# Designing a minibinder for a Treponema leucine-rich repeat protein

The target is a leucine-rich repeat domain-containing protein from Treponema, possibly just one domain of it: MGKITSKELTDENILKEISKKIDSVFANPSYIHINLDLSAVEITEISESAFASAKLTGITLPNSLKSIEKNAFGATYHLKKIVIPDNVETIKTEAFIGSRLTEITLPASLSSIEEGAFFECDKLETVYYKGPQAQWEILKTNISTTDNDKLTGAKIICTDGIINGE

The starting design is an 86-residue minibinder: MSEREFLKLLIRELVEEVVEYLESQGFSISELHIEGKKGIFLTVVMETPSGNEIEISVYVGDFSSREELIEEFERRLEEKLDELEQ

Folding the sequences together gives this model.
Amino acid sequence: MGKITSKELTDENILKEISKKIDSVFANPSYIHINLDLSAVEITEISESAFASAKLTGITLPNSLKSIEKNAFGATYHLKKIVIPDNVETIKTEAFIGSRLTEITLPASLSSIEEGAFFECDKLETVYYKGPQAQWEILKTNISTTDNDKLTGAKIICTDGIINGE
Amino acid sequence: MSEREFLKLLIRELVEEVVEYLESQGFSISELHIEGKKGIFLTVVMETPSGNEIEISVYVGDFSSREELIEEFERRLEEKLDELEQ
């Protein structure tokens, strides 16, 4: 509970007004930016569902990171861009399910992407891949074909050219 | 409810949610503070209805509890709003 006393909660009109205003703010995220910078911490994974449904608009991930676990960023409707750090090897099941990312940066260290990691990422337009096209094609053989078409069908900007675009 | 009161409730809710996400990742505010691990940086930017921008940034581990962290965001919001009224 947000520490509002029970007496304050009995004013139903005030509670409805607060809820309406908060909903209005989140319906138009240009009014709020929330950035969480984790670059200075030493963790090897973003735990299962850790940022599911988070209202973050930005996050900076630490270079110690090796994996992004199941549903870690599921339904992150306000996170438009994310950079996956250079040591991440695995993006696990449904990690970005239903996100509204328009772009993502993927490291050359990435060796696999699991089932549904980008399922319903309907806004994903651009993937910045930090390796050459040939290496992307190798990674692609280890991207689960189950519900990852929003990722593999996006424009892939590699260090030596572009896949699926001009 | 006044704009000021609304913005204070909003920033409290936003910071509370961020703390919940940090705790789900294994970061307790009190443990970060006790261990002196202050390397998590949180920035909240809010645009007022008049189009003015308010930005508040803190190291999360500078605070011994989530309530202290939230109260600091509220305090800085009040300061920024006071400055805009001058």
């Amino acid at each position: 509970m947000g520490k509002i006393t029970s007496k304050e909660l009995t004013d139903e009109n005030i509670l409805k007004e607060i809820s309406k205003k908060i909903d209005s703010v989140f319906a138009n995220p240009s009014y709020i930016h929330i950035n969480l910078d984790l670059s200075a911490v030493e963790i090897t994974e973003i735990s299962e569902s850790a940022f599911a449904s988070a209202k973050l608009t930005g996050i900076t991930l630490p270079n110690s990171l090796k994996s992004i676990e199941k549903n870690a960023f599921g339904a992150t409707y306000h996170l438009k861009k994310i950079v996956i750090p250079d040591n991440v090897e695995t993006i696990k099941t449904e990690a970005f399910i239903g996100s509204r990312l328009t772009e993502i940066t993927l490291p050359a260290s990435l060796s696999s992407i699991e089932e549904g990691a980008f399922f319903e990422c309907d806004k994903l337009e651009t993937v910045y891949y930090k390796g050459p096209q040939a290496q992307w094609e190798i990674l692609k053989t280890n991207i689960s074909t189950t519900d990852n078409d929003k990722l593999t069908g996006a424009k892939i900007i590699c260090t030596d050219g572009i896949i699926n675009g001009e | 409810m006044s704009e000021r009161e609304f913005l204070k409730l909003l920033i409290r809710e936003l910071v509370e949610e961020v703390v919940e996400y940090l705790e789900s990742q294994g970061f307790s505010i009190s443990e970060l503070h006790i261990e002196g691990k202050k390397g998590i940086f949180l920035t909240v930017v809010m645009e007022t209805p008049s189009g003015n921008e308010i930005e508040i940034s803190v190291y999360v581990g500078d605070f011994s509890s989530r309530e202290e962290l939230i109260e600091e965001f509220e305090r800085r919001l009040e300061e920024k709003l006071d400055e805009l009224e001058q």

The site spans a target helix bearing Ile18, Ile22 and Phe26, a strand from Ile32 to Asp37, and loops running on to Leu56. The binder's first helix lies across all three, while its first strand pairs with the target strand through backbone hydrogen bonds. All structures and binding outcomes here are computed predictions, not laboratory measurements.

## The first helix and the paired strand

Q: How does p.Leu10Ile/p.Gly39Phe compare with the start, the initial running best?

A: It is predicted to bind far more weakly. Binder Leu10 rests against target Val25 and Ile32, and loop residue Gly39 grazes target Asp37, Ala40 and Val41. The variant cannot be placed reliably, so the effects of branching at 10 and bulk at 39 remain unresolved.

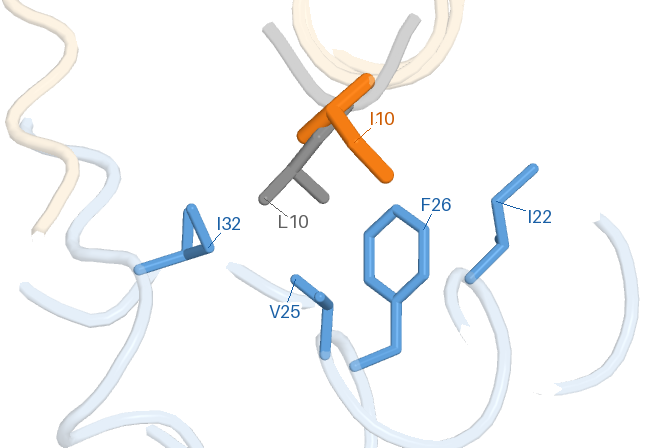
The p.Leu10Ile edit, with the old side chain gray, the new one orange, and target Ile22, Val25, Phe26 and Ile32 blue. The close-ups each come from a single predicted structure, whose polar contacts are dashed; the text goes by what most predictions agree on, which may be fewer bonds.

Q: What does p.Leu9Met/p.Glu17Ala do?

A: Predicted binding is greatly reduced. Binder Met9 loses leucine's contact with target Ile18. Ala17 only brushes that residue and gives up glutamate's packing and salt bridge with target Lys55, and the binder shifts position. Leaving that lysine without an acidic partner may contribute.

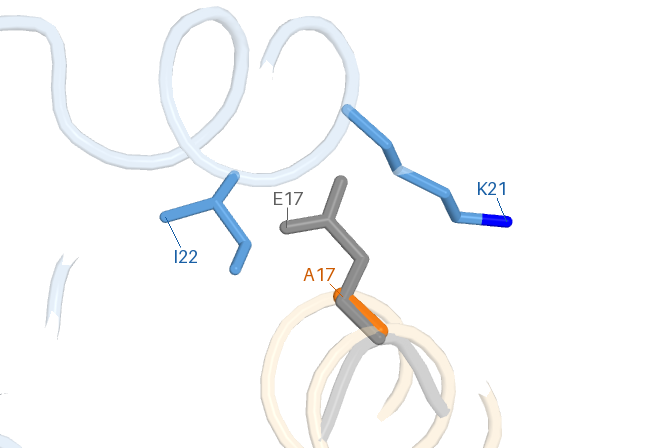
The p.Glu17Ala edit near target Lys21 and Ile22, with the old binder overlaid on the new pose.

Q: How does p.Phe6Tyr/p.Gln25Tyr/p.Thr43Met fare?

A: It is inferior by the score. The binder's ring at 6 trades target Ile22 for Ile18, and Met43 adds packing against target Asn35. Tyr25 retains glutamine's packing but loses its hydrogen bond to the target Ser47 backbone, one plausible cost.

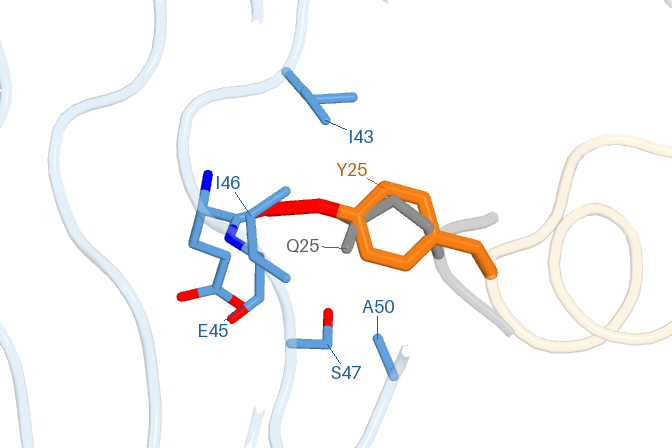
The p.Gln25Tyr edit beside target Ile43, Glu45, Ile46, Ser47 and Ala50.

Q: What follows from p.Leu10Trp/p.Thr43Lys?

A: The calculation strongly disfavors it. No dependable complex emerges to replace binder Leu10's packing against target Val25 and Ile32, or Thr43's backbone bond to target Asn35. Tryptophan may be too bulky here, though its effect is not isolated.

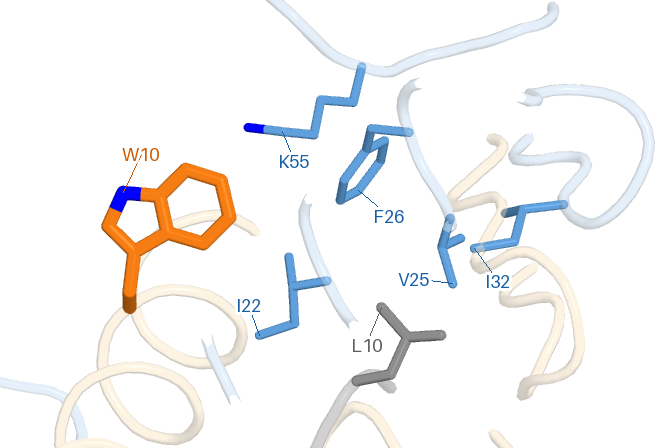
The p.Leu10Trp edit, overlaid on the earlier pose, among target Ile22, Val25, Phe26, Ile32 and Lys55.

Q: What happens with p.Phe41Arg/p.Leu42Lys?

A: The design is much less likely to bind, by the model. Originally, binder Phe41 pairs with the target Asp37 backbone and Leu42 contacts target Leu36. The new placement is uncertain, but burying a lysine's charge against that leucine would probably be costly.

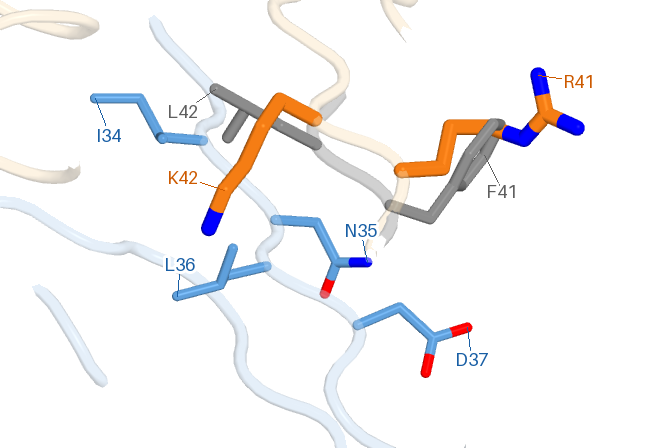
The p.Phe41Arg/p.Leu42Lys edits, overlaid on the earlier pose, along target Ile34 to Asp37.

Q: Where does p.Leu10Gln/p.Glu17Ile stand?

A: It is far inferior by the score, with no trustworthy bound arrangement. The edits may mismatch both surfaces, offering a polar amide to target Val25 and Ile32 and an uncharged side chain to target Lys55.

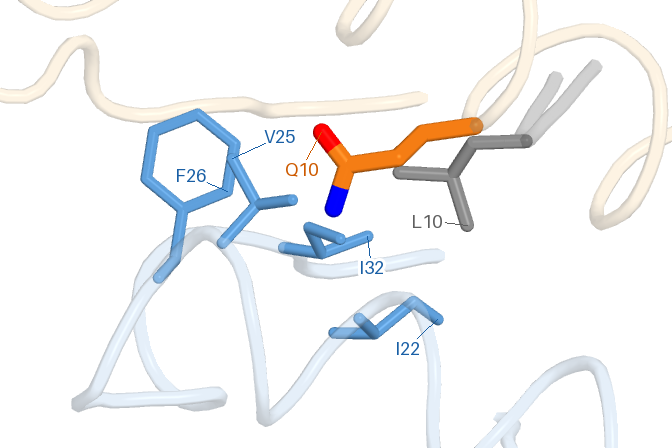
The p.Leu10Gln edit with target Ile22, Val25, Phe26 and Ile32.

Q: What is the effect of p.Thr43Phe/p.Val45Tyr/p.Met46His?

A: Predicted binding is sharply reduced. In the running best, binder Thr43 and Val45 pair with target Asn35 and His33, and Met46 skims target Tyr31. Three new rings might crowd the strand, but the complex is too uncertain to tell.

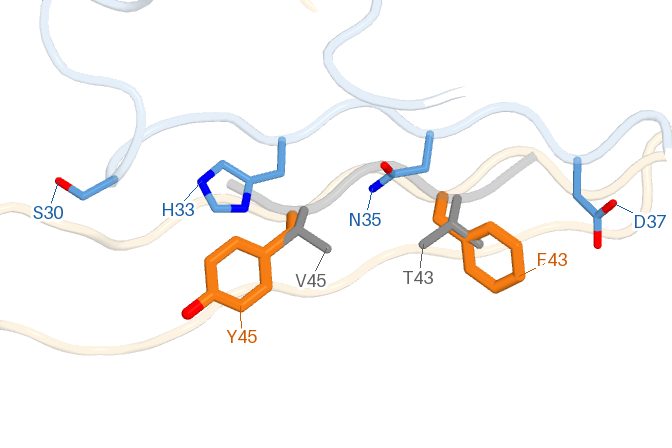
The p.Thr43Phe/p.Val45Tyr edits with target Ser30, His33, Asn35 and Asp37.

Q: How does the model treat p.Ile40Arg/p.Glu47Ile?

A: It predicts much weaker binding and finds no convincing placement. Binder Ile40 normally nestles against target Leu38 and Val41, a nonpolar patch that presumably suits arginine poorly. Replacing Glu47, which packs and pairs with target Tyr31, could also matter.

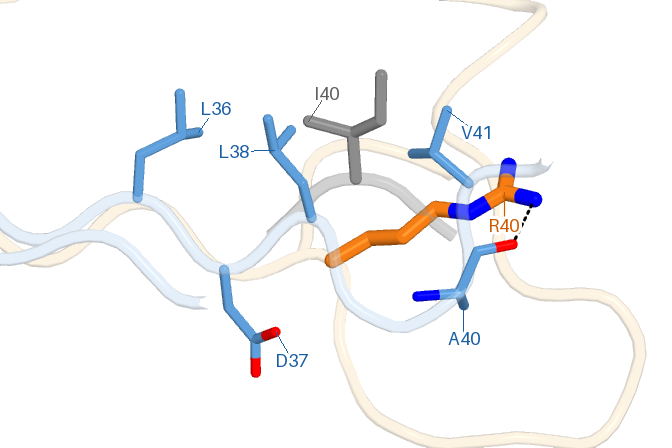
The p.Ile40Arg edit with target Leu36, Asp37, Leu38, Ala40 and Val41.

Q: What comes of p.Phe6Tyr/p.Leu9Lys/p.Glu13Pro?

A: The design is heavily disfavored by the calculation, and its position is unresolved. The original binder residues cover target Ile18, Lys21 and Ile22. Lysine brings charge to a nonpolar contact, and proline, lacking a backbone amide hydrogen, may disrupt the binder helix.

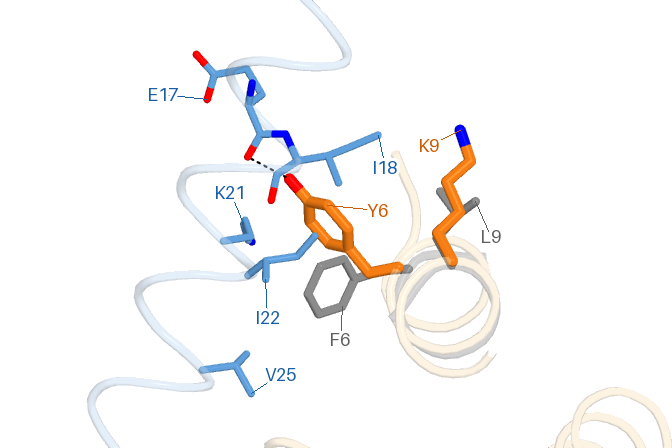
The p.Phe6Tyr/p.Leu9Lys edits with target Glu17, Ile18, Lys21, Ile22 and Val25.

Q: How does p.Phe41Pro/p.Ile70Val compare?

A: It is far less likely to bind, by the model, and has no reliable pose. Proline cannot donate a backbone hydrogen bond, which may spoil pairing with target Asp37. Binder Ile70, in the third helix, has no lasting target contact to lose.

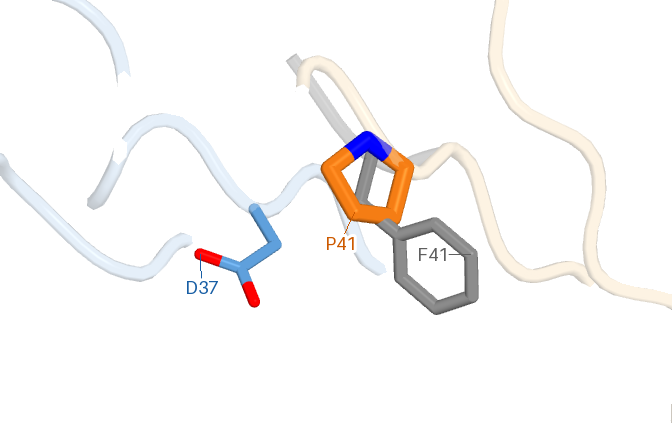
The p.Phe41Pro edit with target Asp37.

## The target loops and the neighboring strand

Q: What does p.Gln25Glu/p.Phe41Met change?

A: Predicted binding is reduced. Binder Glu25 hydrogen-bonds to target Ser47 but loses the bond to the target Glu45 backbone and packing with target Ile43 and Ile46, perhaps because it lacks glutamine's hydrogen-bond donor. Met41 keeps the backbone pairing with target Asp37 and adds packing there.

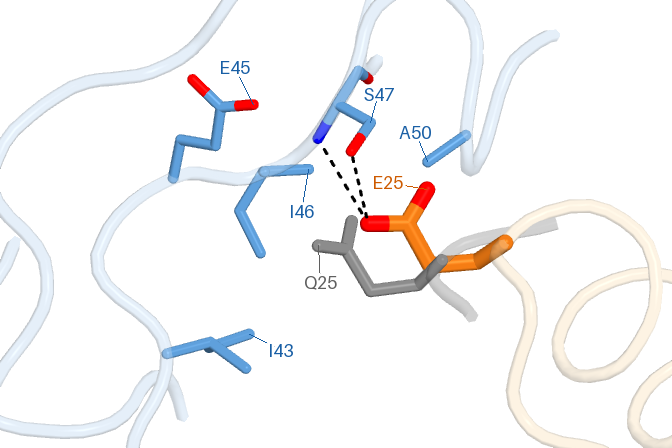
The p.Gln25Glu edit beside target Ile43, Glu45, Ile46, Ser47 and Ala50.

Q: What is the result of p.Glu17Asp/p.Leu42Ser?

A: The design is predicted to bind far more weakly, so the start remains the running best. Without a credible complex, explanations are tentative: the shorter acid may reach target Lys55 poorly, and serine offers target Leu36 little nonpolar surface.

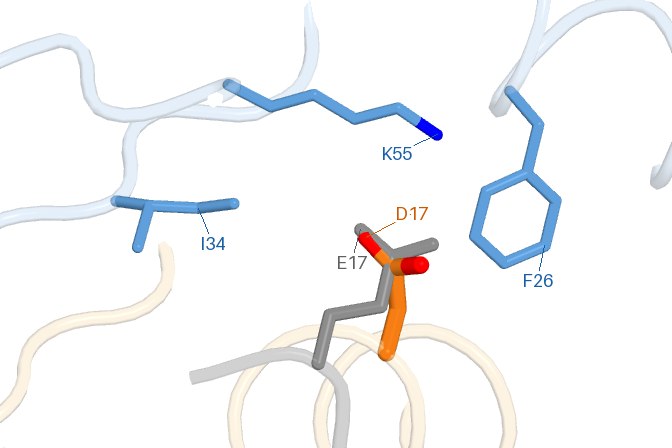
The p.Glu17Asp edit with target Phe26, Ile34 and Lys55.

Q: How does p.Ile34Gly/p.Gly39Ile fare?

A: It is predicted to bind far more tightly, and both edits carry forward in the new running best. Binder Ile39 packs against target Ala40 and Val41, which glycine only grazed. Position 34, in the binder's second helix, has no stable target contact before or after. The added nonpolar packing is a plausible cause, but neither edit is tested alone.

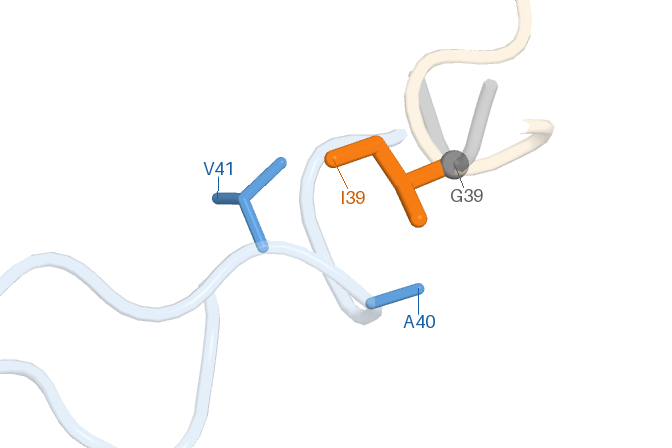
The p.Gly39Ile edit beside target Ala40 and Val41.

Q: What does p.Phe41His/p.Glu47Tyr do to this running best?

A: The result is inferior by the score. Both binder positions keep their backbone bonds, to target Asp37 and Tyr31 respectively, and binder Leu10 picks up contact with target Val25. These contacts do not explain the decline.

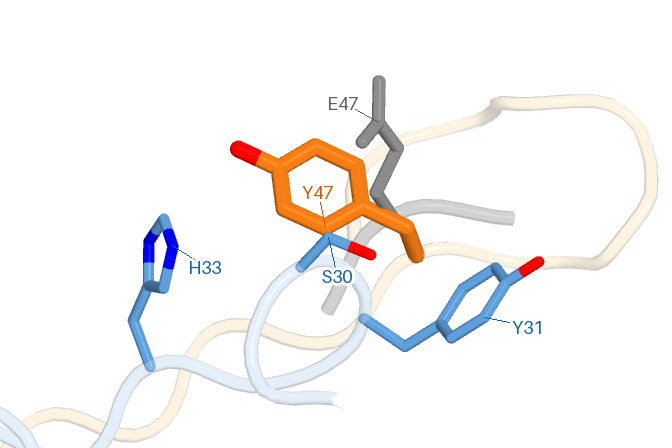
The p.Glu47Tyr edit beside target Ser30, Tyr31 and His33.

Q: What happens with p.Ser24His/p.Gln25Lys/p.Glu47Asp?

A: Predicted binding is greatly reduced. Binder His24 loses serine's contact with target Ala50. Lys25 still touches that alanine but gives up packing with target Ile43 and Ile46 and hydrogen bonds to target Glu45 and Ser47. Asp47 preserves the contacts with target Tyr31, so the loosened hold on the loop seems the likelier cause.

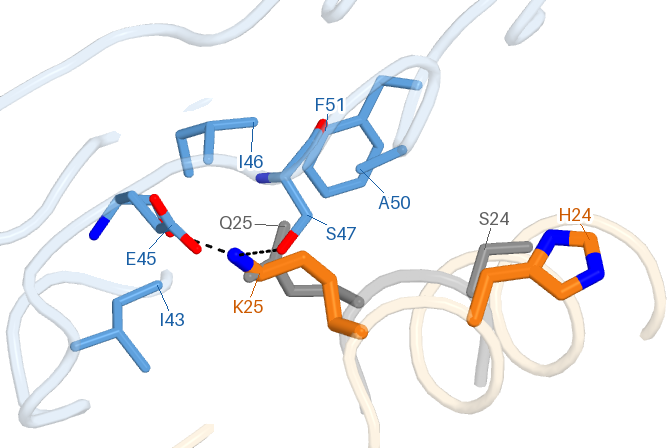
The p.Ser24His/p.Gln25Lys edits with target Ile43, Glu45, Ile46, Ser47, Ala50 and Phe51.

Q: Where does p.Phe41Asp/p.Thr43Ser stand?

A: It is strongly disfavored by the calculation. Backbone pairing survives, but binder Asp41 sits close to target Asp37, suggesting charge repulsion. Elsewhere, binder Gln25 and Val45 lose packing with target Ile43 and His33, respectively.

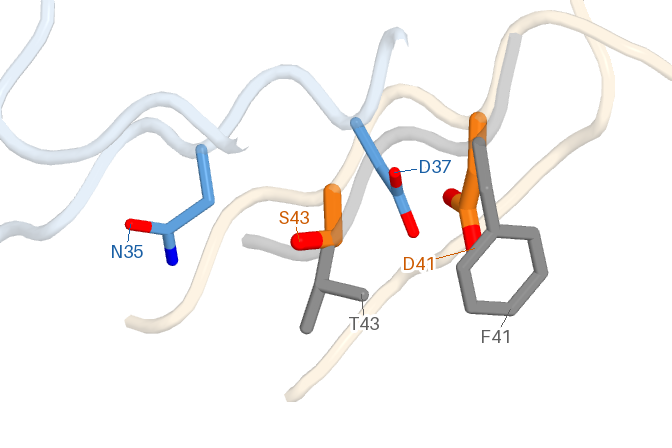
The p.Phe41Asp/p.Thr43Ser edits opposite target Asn35 and Asp37.

## Along the face of the first helix

Q: What follows from p.Leu10Met/p.Glu13Asp/p.Tyr21Arg?

A: Predicted binding is improved, and all three edits join the running best. Binder Met10 keeps leucine's contacts with target Ile22 and Ile32. Asp13 stays against target Ile22 and takes over the salt bridge to target Lys55 from binder Glu17, which now bonds to that lysine's backbone and touches target Ala54.

Binder Arg21 retains packing with target Phe51 and Ala54, loses target Leu56, and hydrogen-bonds to the target backbone at Ala50 instead of Lys55. The rearranged polar network may help, though no single edit can be credited.

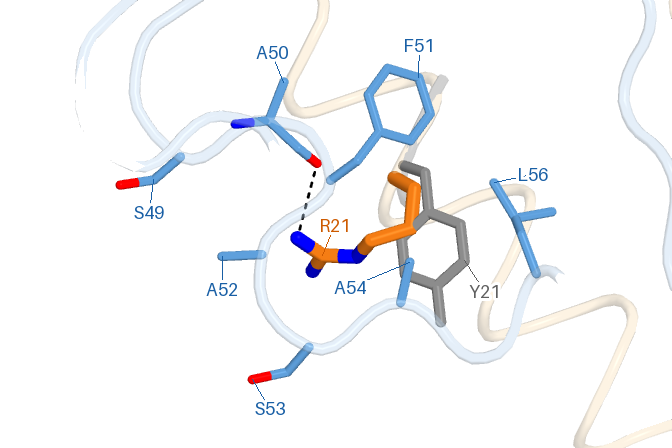
The p.Tyr21Arg edit beside target Ser49 to Ala54 and Leu56.

Q: What is the effect of p.Leu9Trp/p.Glu16Ser/p.Ser24Pro?

A: The design is less likely to bind, by the model, and is not kept. Binder Trp9 loses contact with target Ile18, and Pro24 merely grazes target Ser47 and Ala50, where serine packed against the alanine. Position 16 has no steady contact either way. Packing also shifts along the helix, so the cost may be spread out.

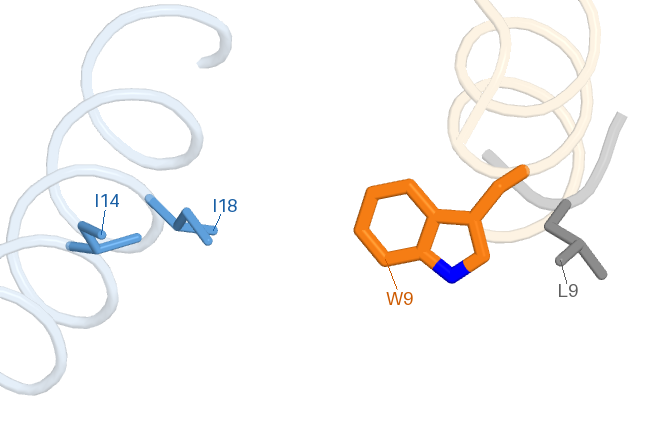
The p.Leu9Trp edit near target Ile14 and Ile18.

## The whole interface

The overall best design carries p.Leu10Met/p.Glu13Asp/p.Tyr21Arg/p.Ile34Gly/p.Gly39Ile: MSEREFLKLMIRDLVEEVVERLESQGFSISELHGEGKKIIFLTVVMETPSGNEIEISVYVGDFSSREELIEEFERRLEEKLDELEQ

It is predicted to bind far more tightly than the start, with a confidently modelled interface.

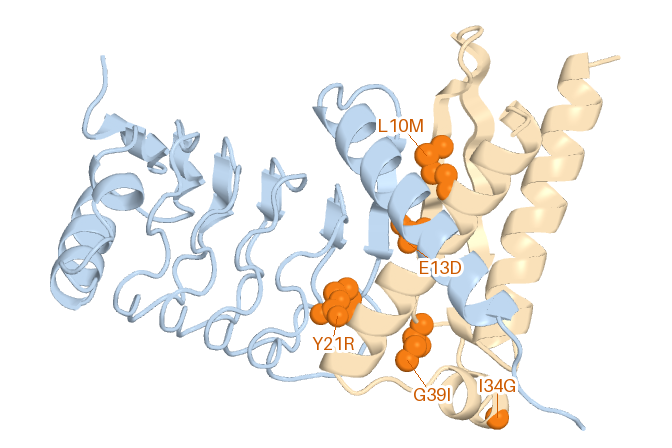
The final complex, with the target pale blue, the binder pale orange and side chains that differ from the start as orange spheres.

Because every variant combines edits, preferences at single positions are inferences. The predictions favor a binder helix with nonpolar side chains at 6, 9, 10, 14, 18 and 22, covering target Ile18, Ile22, Phe26, Ile32, Ile34 and Leu36, with leucine or methionine at 10. They favor acids at 13 and 17 around target Lys55, arginine or tyrosine at 21, serine at 24, and glutamine at 25 to bond with the target loop's backbone. Isoleucines at binder 39 and 40 cover the patch around target Val41, while binder 41, 43, 45 and 47 supply backbone pairing and Leu42 meets target Leu36.

The predictions argue against proline in the contacting helix or strand, charged or polar replacements at binder 40 and 42, an acid facing target Asp37, replacing binder Gln25, and leaving target Lys55 without an acidic partner.